Student: What are we starting from? I have a DUF4352 domain-containing protein from an unclassified Pseudactinotalea, possibly just one domain of it, and a 92-residue minibinder.

Target: MPSKDRRRSMSIVLAAGVLIAASGCGDGRPEEPTTAPAPTVEPTTAEPTAEPTPEPTEATPTPAEIPNAGQEVRVEPGDAVPFYDFSQSFDSPPHVADIRVTGVEWDWSPPGDASDLCEYDPADGRYVAVDLAIESNAAAESYGTPFSGEDIVITDDAGEPAADYRDWESLACMSPGEEITVSLEQNTSYTGALLFVVEEDASQLRVDFHFDREGVTPTFVWQLSDF

Starting binder: MKVDVDIDEEKKEVKISIFTEEKLNLEEAEEAVKQVRDEILDPLLEYMKKVGIPLDEPIPVDVYNKPKDKPPKLVYKAYIFKDGKILVRQVN

This is the structural model for those sequences.
Amino acid sequence: MPSKDRRRSMSIVLAAGVLIAASGCGDGRPEEPTTAPAPTVEPTTAEPTAEPTPEPTEATPTPAEIPNAGQEVRVEPGDAVPFYDFSQSFDSPPHVADIRVTGVEWDWSPPGDASDLCEYDPADGRYVAVDLAIESNAAAESYGTPFSGEDIVITDDAGEPAADYRDWESLACMSPGEEITVSLEQNTSYTGALLFVVEEDASQLRVDFHFDREGVTPTFVWQLSDF
Amino acid sequence: MKVDVDIDEEKKEVKISIFTEEKLNLEEAEEAVKQVRDEILDPLLEYMKKVGIPLDEPIPVDVYNKPKDKPPKLVYKAYIFKDGKILVRQVN
């Protein structure tokens, strides 16, 4: 049973403190999504391609080509960049939101209401909080498009990674509601921050869509020195 | 509630997903995560050690509201630490 080849998924139904294993790991469900363990419900990858958003079915929209695919695009502070939702389509992800970088907080440290699980240590390096404003549009899914801070990367001048994104530490160390942890609803505004520990050569902030394996989106690039 | 445990031995990653038909408030979400911790953490850590998945990061837990016949919506992000502590935050 314990195939060492890749991925294993297990689903359990819990009710009132009773553990009921619905299938168990390795029950022969080979149609689990083929690469990553799927969430029990696929992120809407299959469903969105069957449902155009918005609704008028009489007009077949011309498929939108994403400008500057595979290219780096220099962005000025205050300019918005499109966010593309690969959960709806890997080949043609829709533009579901605009992202602005509204500030960079150098030498960030946690406030007094940080969780006791916060493991902030200034000896780890230089902490930076990247402030974001996100404006979703009507193409976002009605139940929320997941936003992932993994699409936000800090690099050196050559585009090589030069920071560690501190995902769980953002939740533990920032005041509740100051971290940007969102499911993007339609036509909604969000603000918040992502936490990084940067290396000395960190110089660029990038939106680089980590699910884009085919190069269908651009990489948006800011110079950190402009903030 | 339905709980999926996904293990990727090549990437050395583990993720837990919790799905509930009713939308939980924060206290209820914390209790759901504690129930999952109490039922599966010890055998999961044993398995992670057996297959070589590092134990030095907390285990991510995503909490979805999944009404019948609707797609799931992520409503909380959580982490379970190997000492049993939990962190749960509402997704905006």

Tutor: The binder's first strand pairs with the target's backbone from Arg6 to Leu14. Its fourth and fifth strands meet the target helix bearing Asp167, Trp168 and Leu171, and the stretch from Thr181 to Glu185. All structures and outcomes here are computed, and none has been tested experimentally.

Student: What does phenylalanine in place of the binder's Leu74 do?

Tutor: Computed binding goes up, making this the running best. On the fourth strand, leucine only grazes target Ser183. Phenylalanine rests against both Ser183 and Pro146, probably because its larger ring spans the gap.

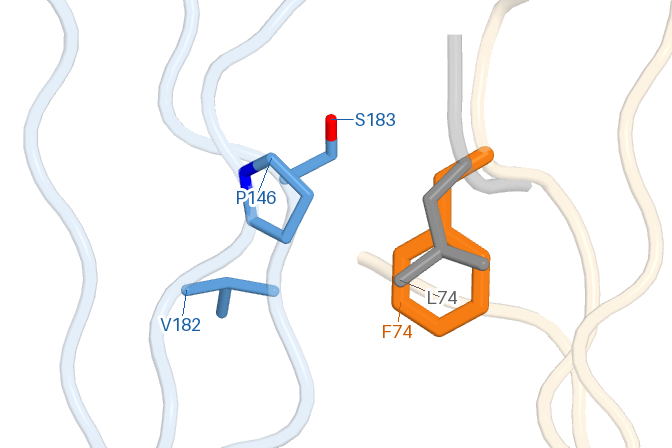
Phenylalanine in place of Leu74 near Pro146, Val182 and Ser183, with the old side chain gray, the new orange and target residues blue. In every panel, a dashed line is a polar contact in that particular model; the text counts only contacts that most of the models share.

Student: And threonine in place of Tyr79?

Tutor: Predicted affinity is far lower, so tyrosine stays. From the fourth strand, its ring covers target Asp167, Trp168 and Leu171. Threonine reaches only Trp168 and seems too small for this surface.

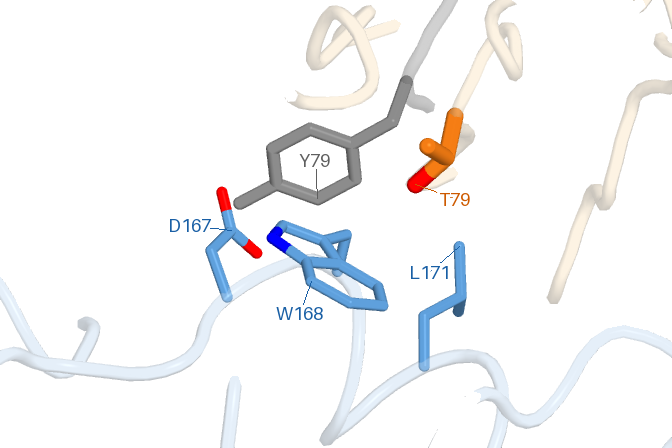
Threonine in place of Tyr79, by target Asp167, Trp168 and Leu171.

Student: What about lysine in place of Glu9 with histidine in place of Val91?

Tutor: That candidate scores far below the running best and is dropped. Both are loop positions. Lysine loses a salt bridge to target Arg6. Histidine adds hydrogen bonds to the target backbone from Thr181 to Ser183, but binder Asn92 loses its backbone bond to Thr181. Either change could be responsible.

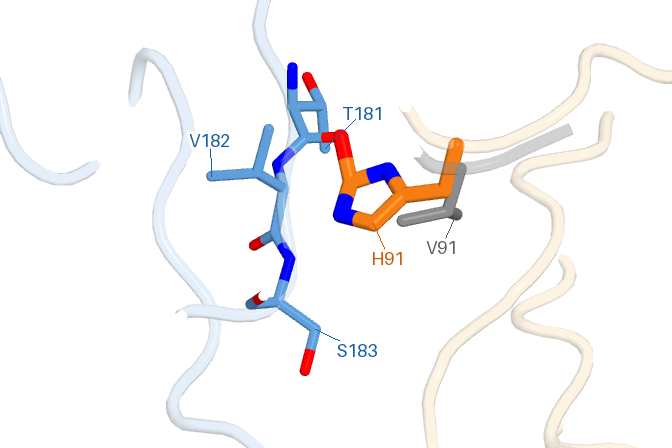
Histidine in place of Val91, by target Thr181, Val182 and Ser183.

Student: Arginine in place of Glu57, with tyrosine in place of Lys73?

Tutor: The pair is predicted to stabilize the complex, and both carry forward. In its loop, glutamate hydrogen-bonds to target Trp168. Arginine lies against that ring, bonds to Tyr165's backbone and forms salt bridges with Asp164 and Asp167, complementing an acidic patch. On the fourth strand, tyrosine trades lysine's salt bridge with target Glu185 for a hydrogen bond and touches Gly144 and Ser183. Neither change can take sole credit.

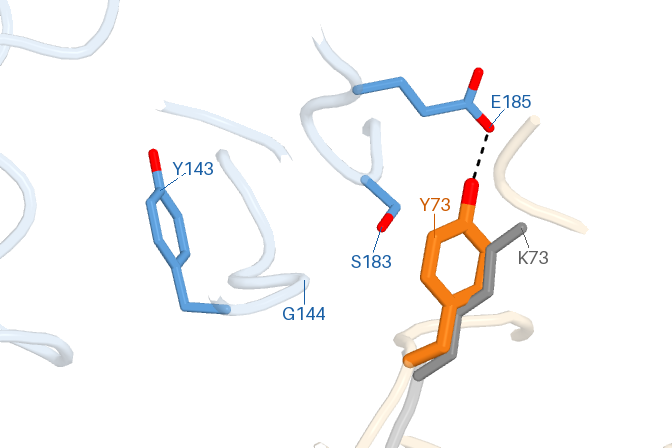
Tyrosine in place of Lys73, by target Tyr143, Gly144, Ser183 and Glu185.

Student: How does leucine in place of Phe74 fare?

Tutor: Computed binding goes down sharply, so phenylalanine remains. The ring here contacts target Pro146 and Thr181 through Ser183, whereas leucine just brushes Ser183. The binder also shifts and loses its contacts with target His210, suggesting that the ring helps seat it.

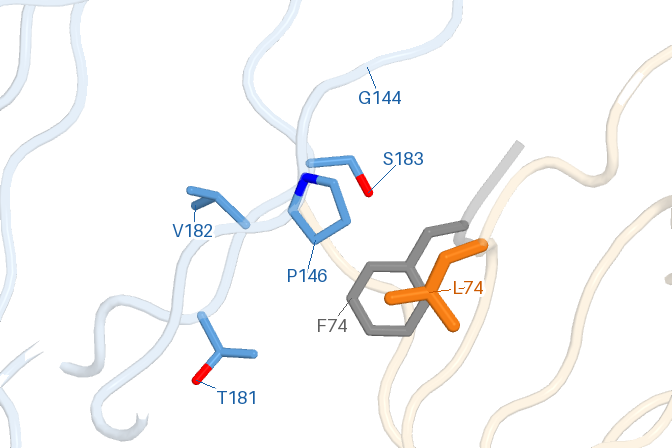
Leucine in place of Phe74, by target Pro146 and Thr181 through Ser183.

Student: Tyrosine in place of Asp4, plus asparagine in place of Lys85?

Tutor: This candidate is predicted to bind worse and is set aside. On the first strand, tyrosine touches target Ser11 and Pro30 but gives up aspartate's hydrogen bond to Ser11. Position 85, on the fifth strand, meets target Leu117 either way. The lost bond may matter, though the changes are not separated.

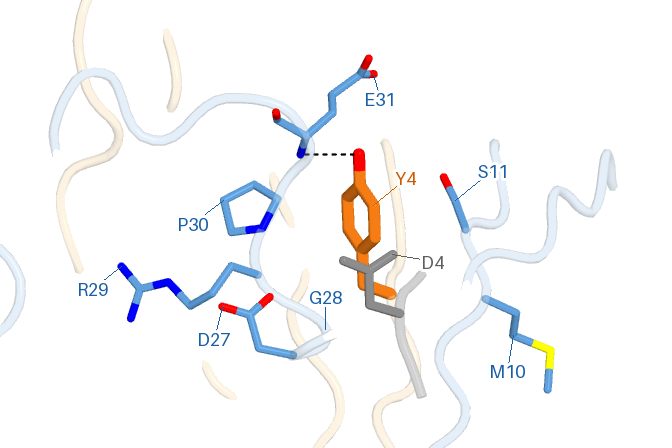
Tyrosine in place of Asp4, with target residues including Ser11 and Pro30.

Student: And asparagine in place of Leu24 with glutamine in place of Tyr79?

Tutor: Predicted affinity is lower, and neither is kept. Loop position 24 has no lasting target contact before or after. Glutamine touches target Leu171 and bonds to Trp168's backbone, but lacks tyrosine's hydrogen bond to Asp167 and its broad coverage of the helix. Losing the ring is a plausible cause, although position 24 could affect the binder's fold.

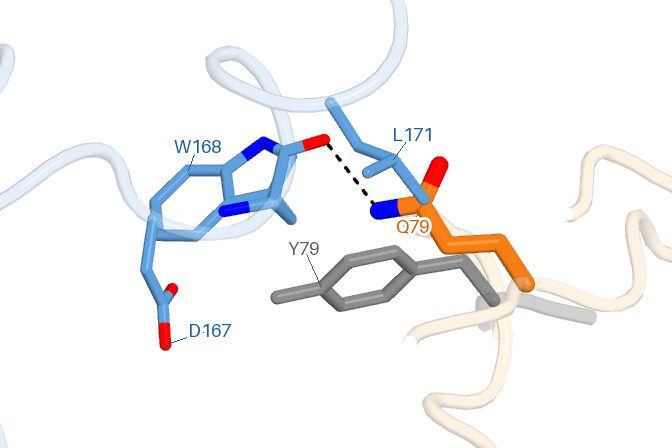
Glutamine in place of Tyr79, by target Asp167, Trp168 and Leu171.

Student: What happens with isoleucine in place of Arg57?

Tutor: It is predicted to destabilize the complex greatly, so arginine stays. Isoleucine still meets target Trp168, but the salt bridges to Asp164 and Asp167 and the bond to Tyr165 vanish. Nonpolar contact alone appears insufficient here.

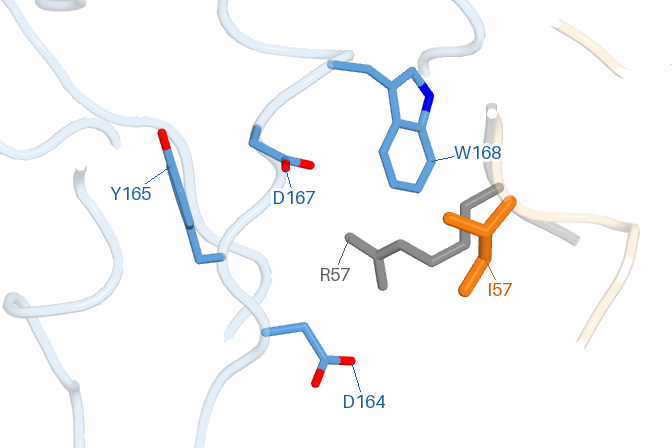
Isoleucine in place of Arg57, by target Asp164, Tyr165, Asp167 and Trp168.

Student: Phenylalanine in place of Tyr79?

Tutor: Predicted affinity is higher, and this becomes the running best. The ring still covers target Asp167, Trp168 and Leu171, without the hydroxyl's bond to Asp167. That suggests the ring is what counts, though the contacts don't show why removing the hydroxyl helps.

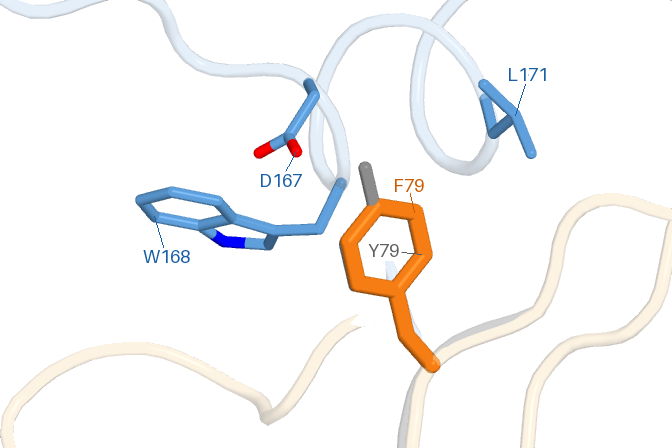
Phenylalanine in place of Tyr79, by target Asp167, Trp168 and Leu171, with the old binder overlaid on the new pose.

Student: How about asparagine in place of Lys66?

Tutor: Computed binding is about the same, and the running best stands. Neither side chain in this loop consistently reaches the target.

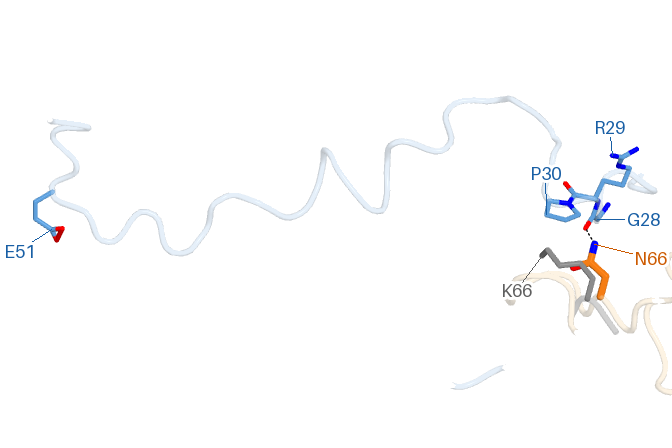
Asparagine in place of Lys66, with target Gly28, Arg29, Pro30 and Glu51.

Student: Tyrosine in place of Pro58, together with methionine in place of Arg89?

Tutor: The candidate is predicted to bind far worse and is discarded. Beforehand, the loop proline sits against target Trp168 and the fifth-strand arginine against Leu171. Afterward the binder cannot be placed reliably, so there are no trustworthy new contacts to interpret.

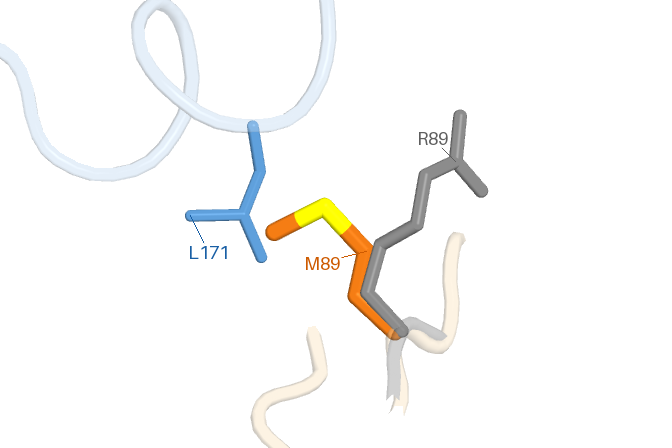
Methionine in place of Arg89, by target Leu171, with the candidate overlaid on the earlier pose.

Student: And phenylalanine in place of Tyr47?

Tutor: It scores roughly level with the running best, which keeps tyrosine. From the first helix, tyrosine touches and hydrogen-bonds to target Arg8. Phenylalanine makes no persistent contact, so that interaction seems dispensable.

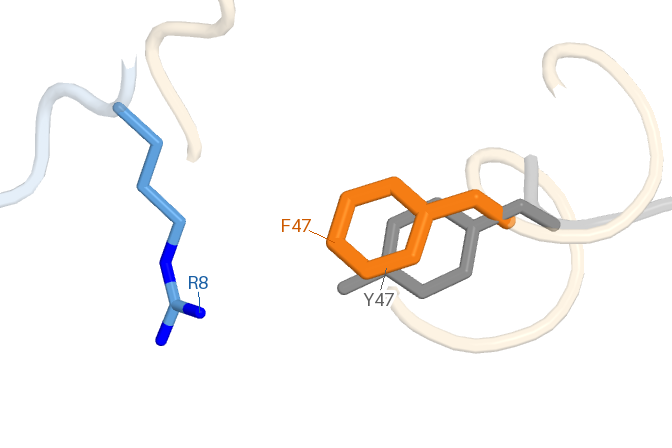
Phenylalanine in place of Tyr47, by target Arg8.

Student: Arginine in place of Phe79, with valine in place of Leu87?

Tutor: Computed binding drops steeply, and neither carries forward. Phenylalanine covers the target helix, while fifth-strand leucine meets target Leu117, Leu171 and Ala172. The new pose is too uncertain to read, but adding charge and shortening a side chain may both disturb this largely nonpolar patch.

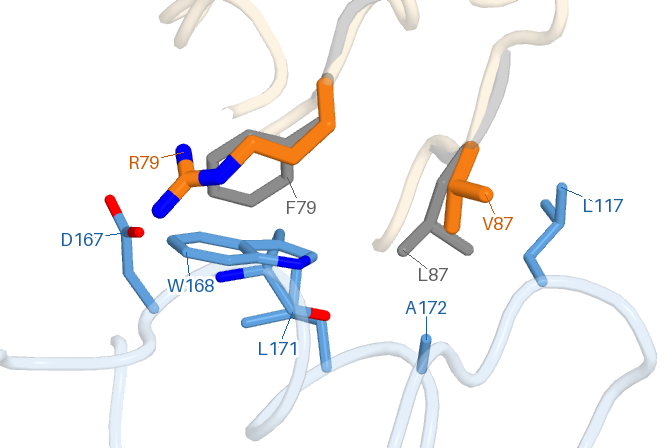
Arginine in place of Phe79 and valine in place of Leu87, overlaid on the earlier pose by target Leu117, Asp167, Trp168, Leu171 and Ala172.

Student: What does lysine in place of Pro58 do?

Tutor: Predicted affinity is much lower, so proline stays. It rests on target Trp168, whereas lysine leaves the binder without a dependable placement. Proline's rigid ring may both fit the tryptophan and shape the loop carrying binder Arg57.

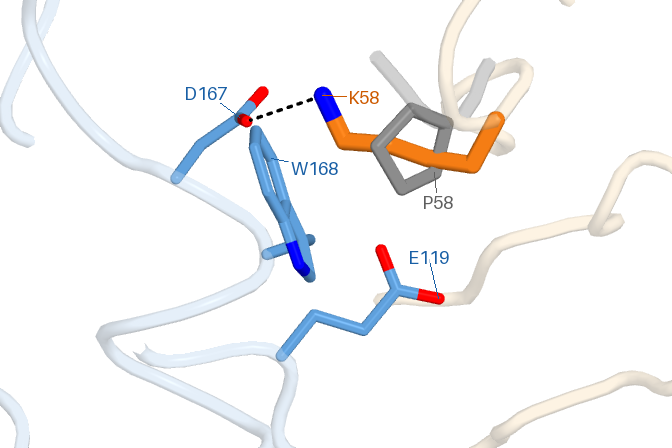
Lysine in place of Pro58, with target Glu119, Asp167 and Trp168.

Student: Tyrosine in place of Phe81?

Tutor: Predicted affinity hardly moves, and phenylalanine is retained. On the fourth strand it touches target Leu117, Glu119 and Trp168, while tyrosine keeps only Leu117. Gains elsewhere, including a salt bridge from binder Lys15 to target Glu150, may compensate.

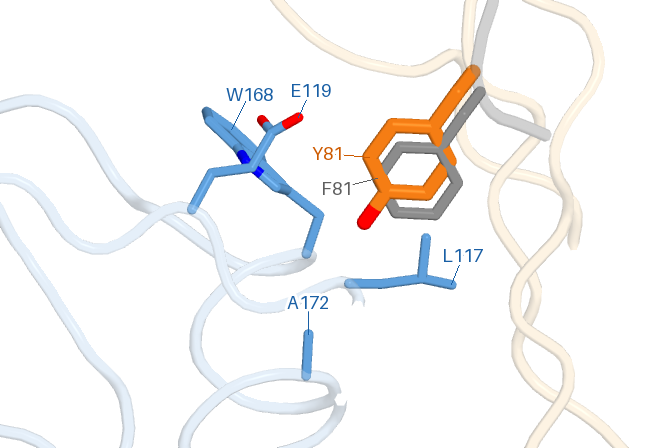
Tyrosine in place of Phe81, by target Leu117, Glu119, Trp168 and Ala172.

Student: Which design comes out best overall?

Tutor: The one carrying Arg57, Tyr73, Phe74 and Phe79. It is predicted to bind far better than the start, with a confidently modelled interface.

Final binder: MKVDVDIDEEKKEVKISIFTEEKLNLEEAEEAVKQVRDEILDPLLEYMKKVGIPLDRPIPVDVYNKPKDKPPYFVYKAFIFKDGKILVRQVN

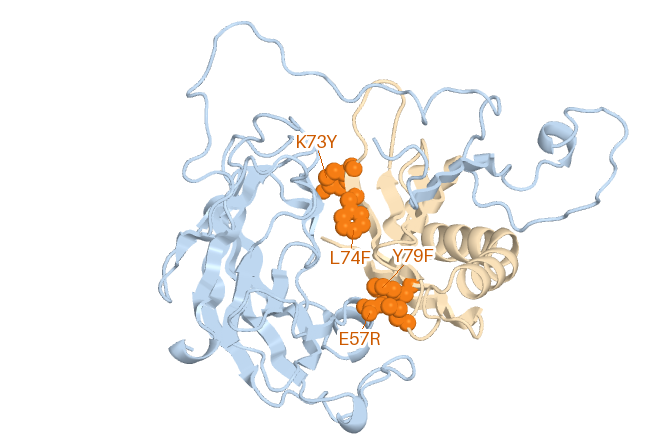
The whole final complex, with the target pale blue, the binder pale orange and side chains that differ from the start as orange spheres.

Student: So what does this target want from a binder?

Tutor: The predictions favor a first strand paired along target Arg6 to Leu14, with aromatic rings on the fourth strand. Binder position 74 does best with phenylalanine reaching target Pro146 and Ser183, and position 79 with phenylalanine across Trp168 and Leu171. They also favor arginine at 57, facing target Asp164 and Asp167, and proline at 58 against Trp168. Binder Tyr73, Leu87, Asp4, Glu9 and Val91 seem worth keeping, though their evidence comes only from paired changes. Positions 47, 66 and 81 tolerate the substitutions tried. The predictions argue against losing the ring at 74 or 79, trading the charge at 57 for a nonpolar side chain, or replacing the proline at 58.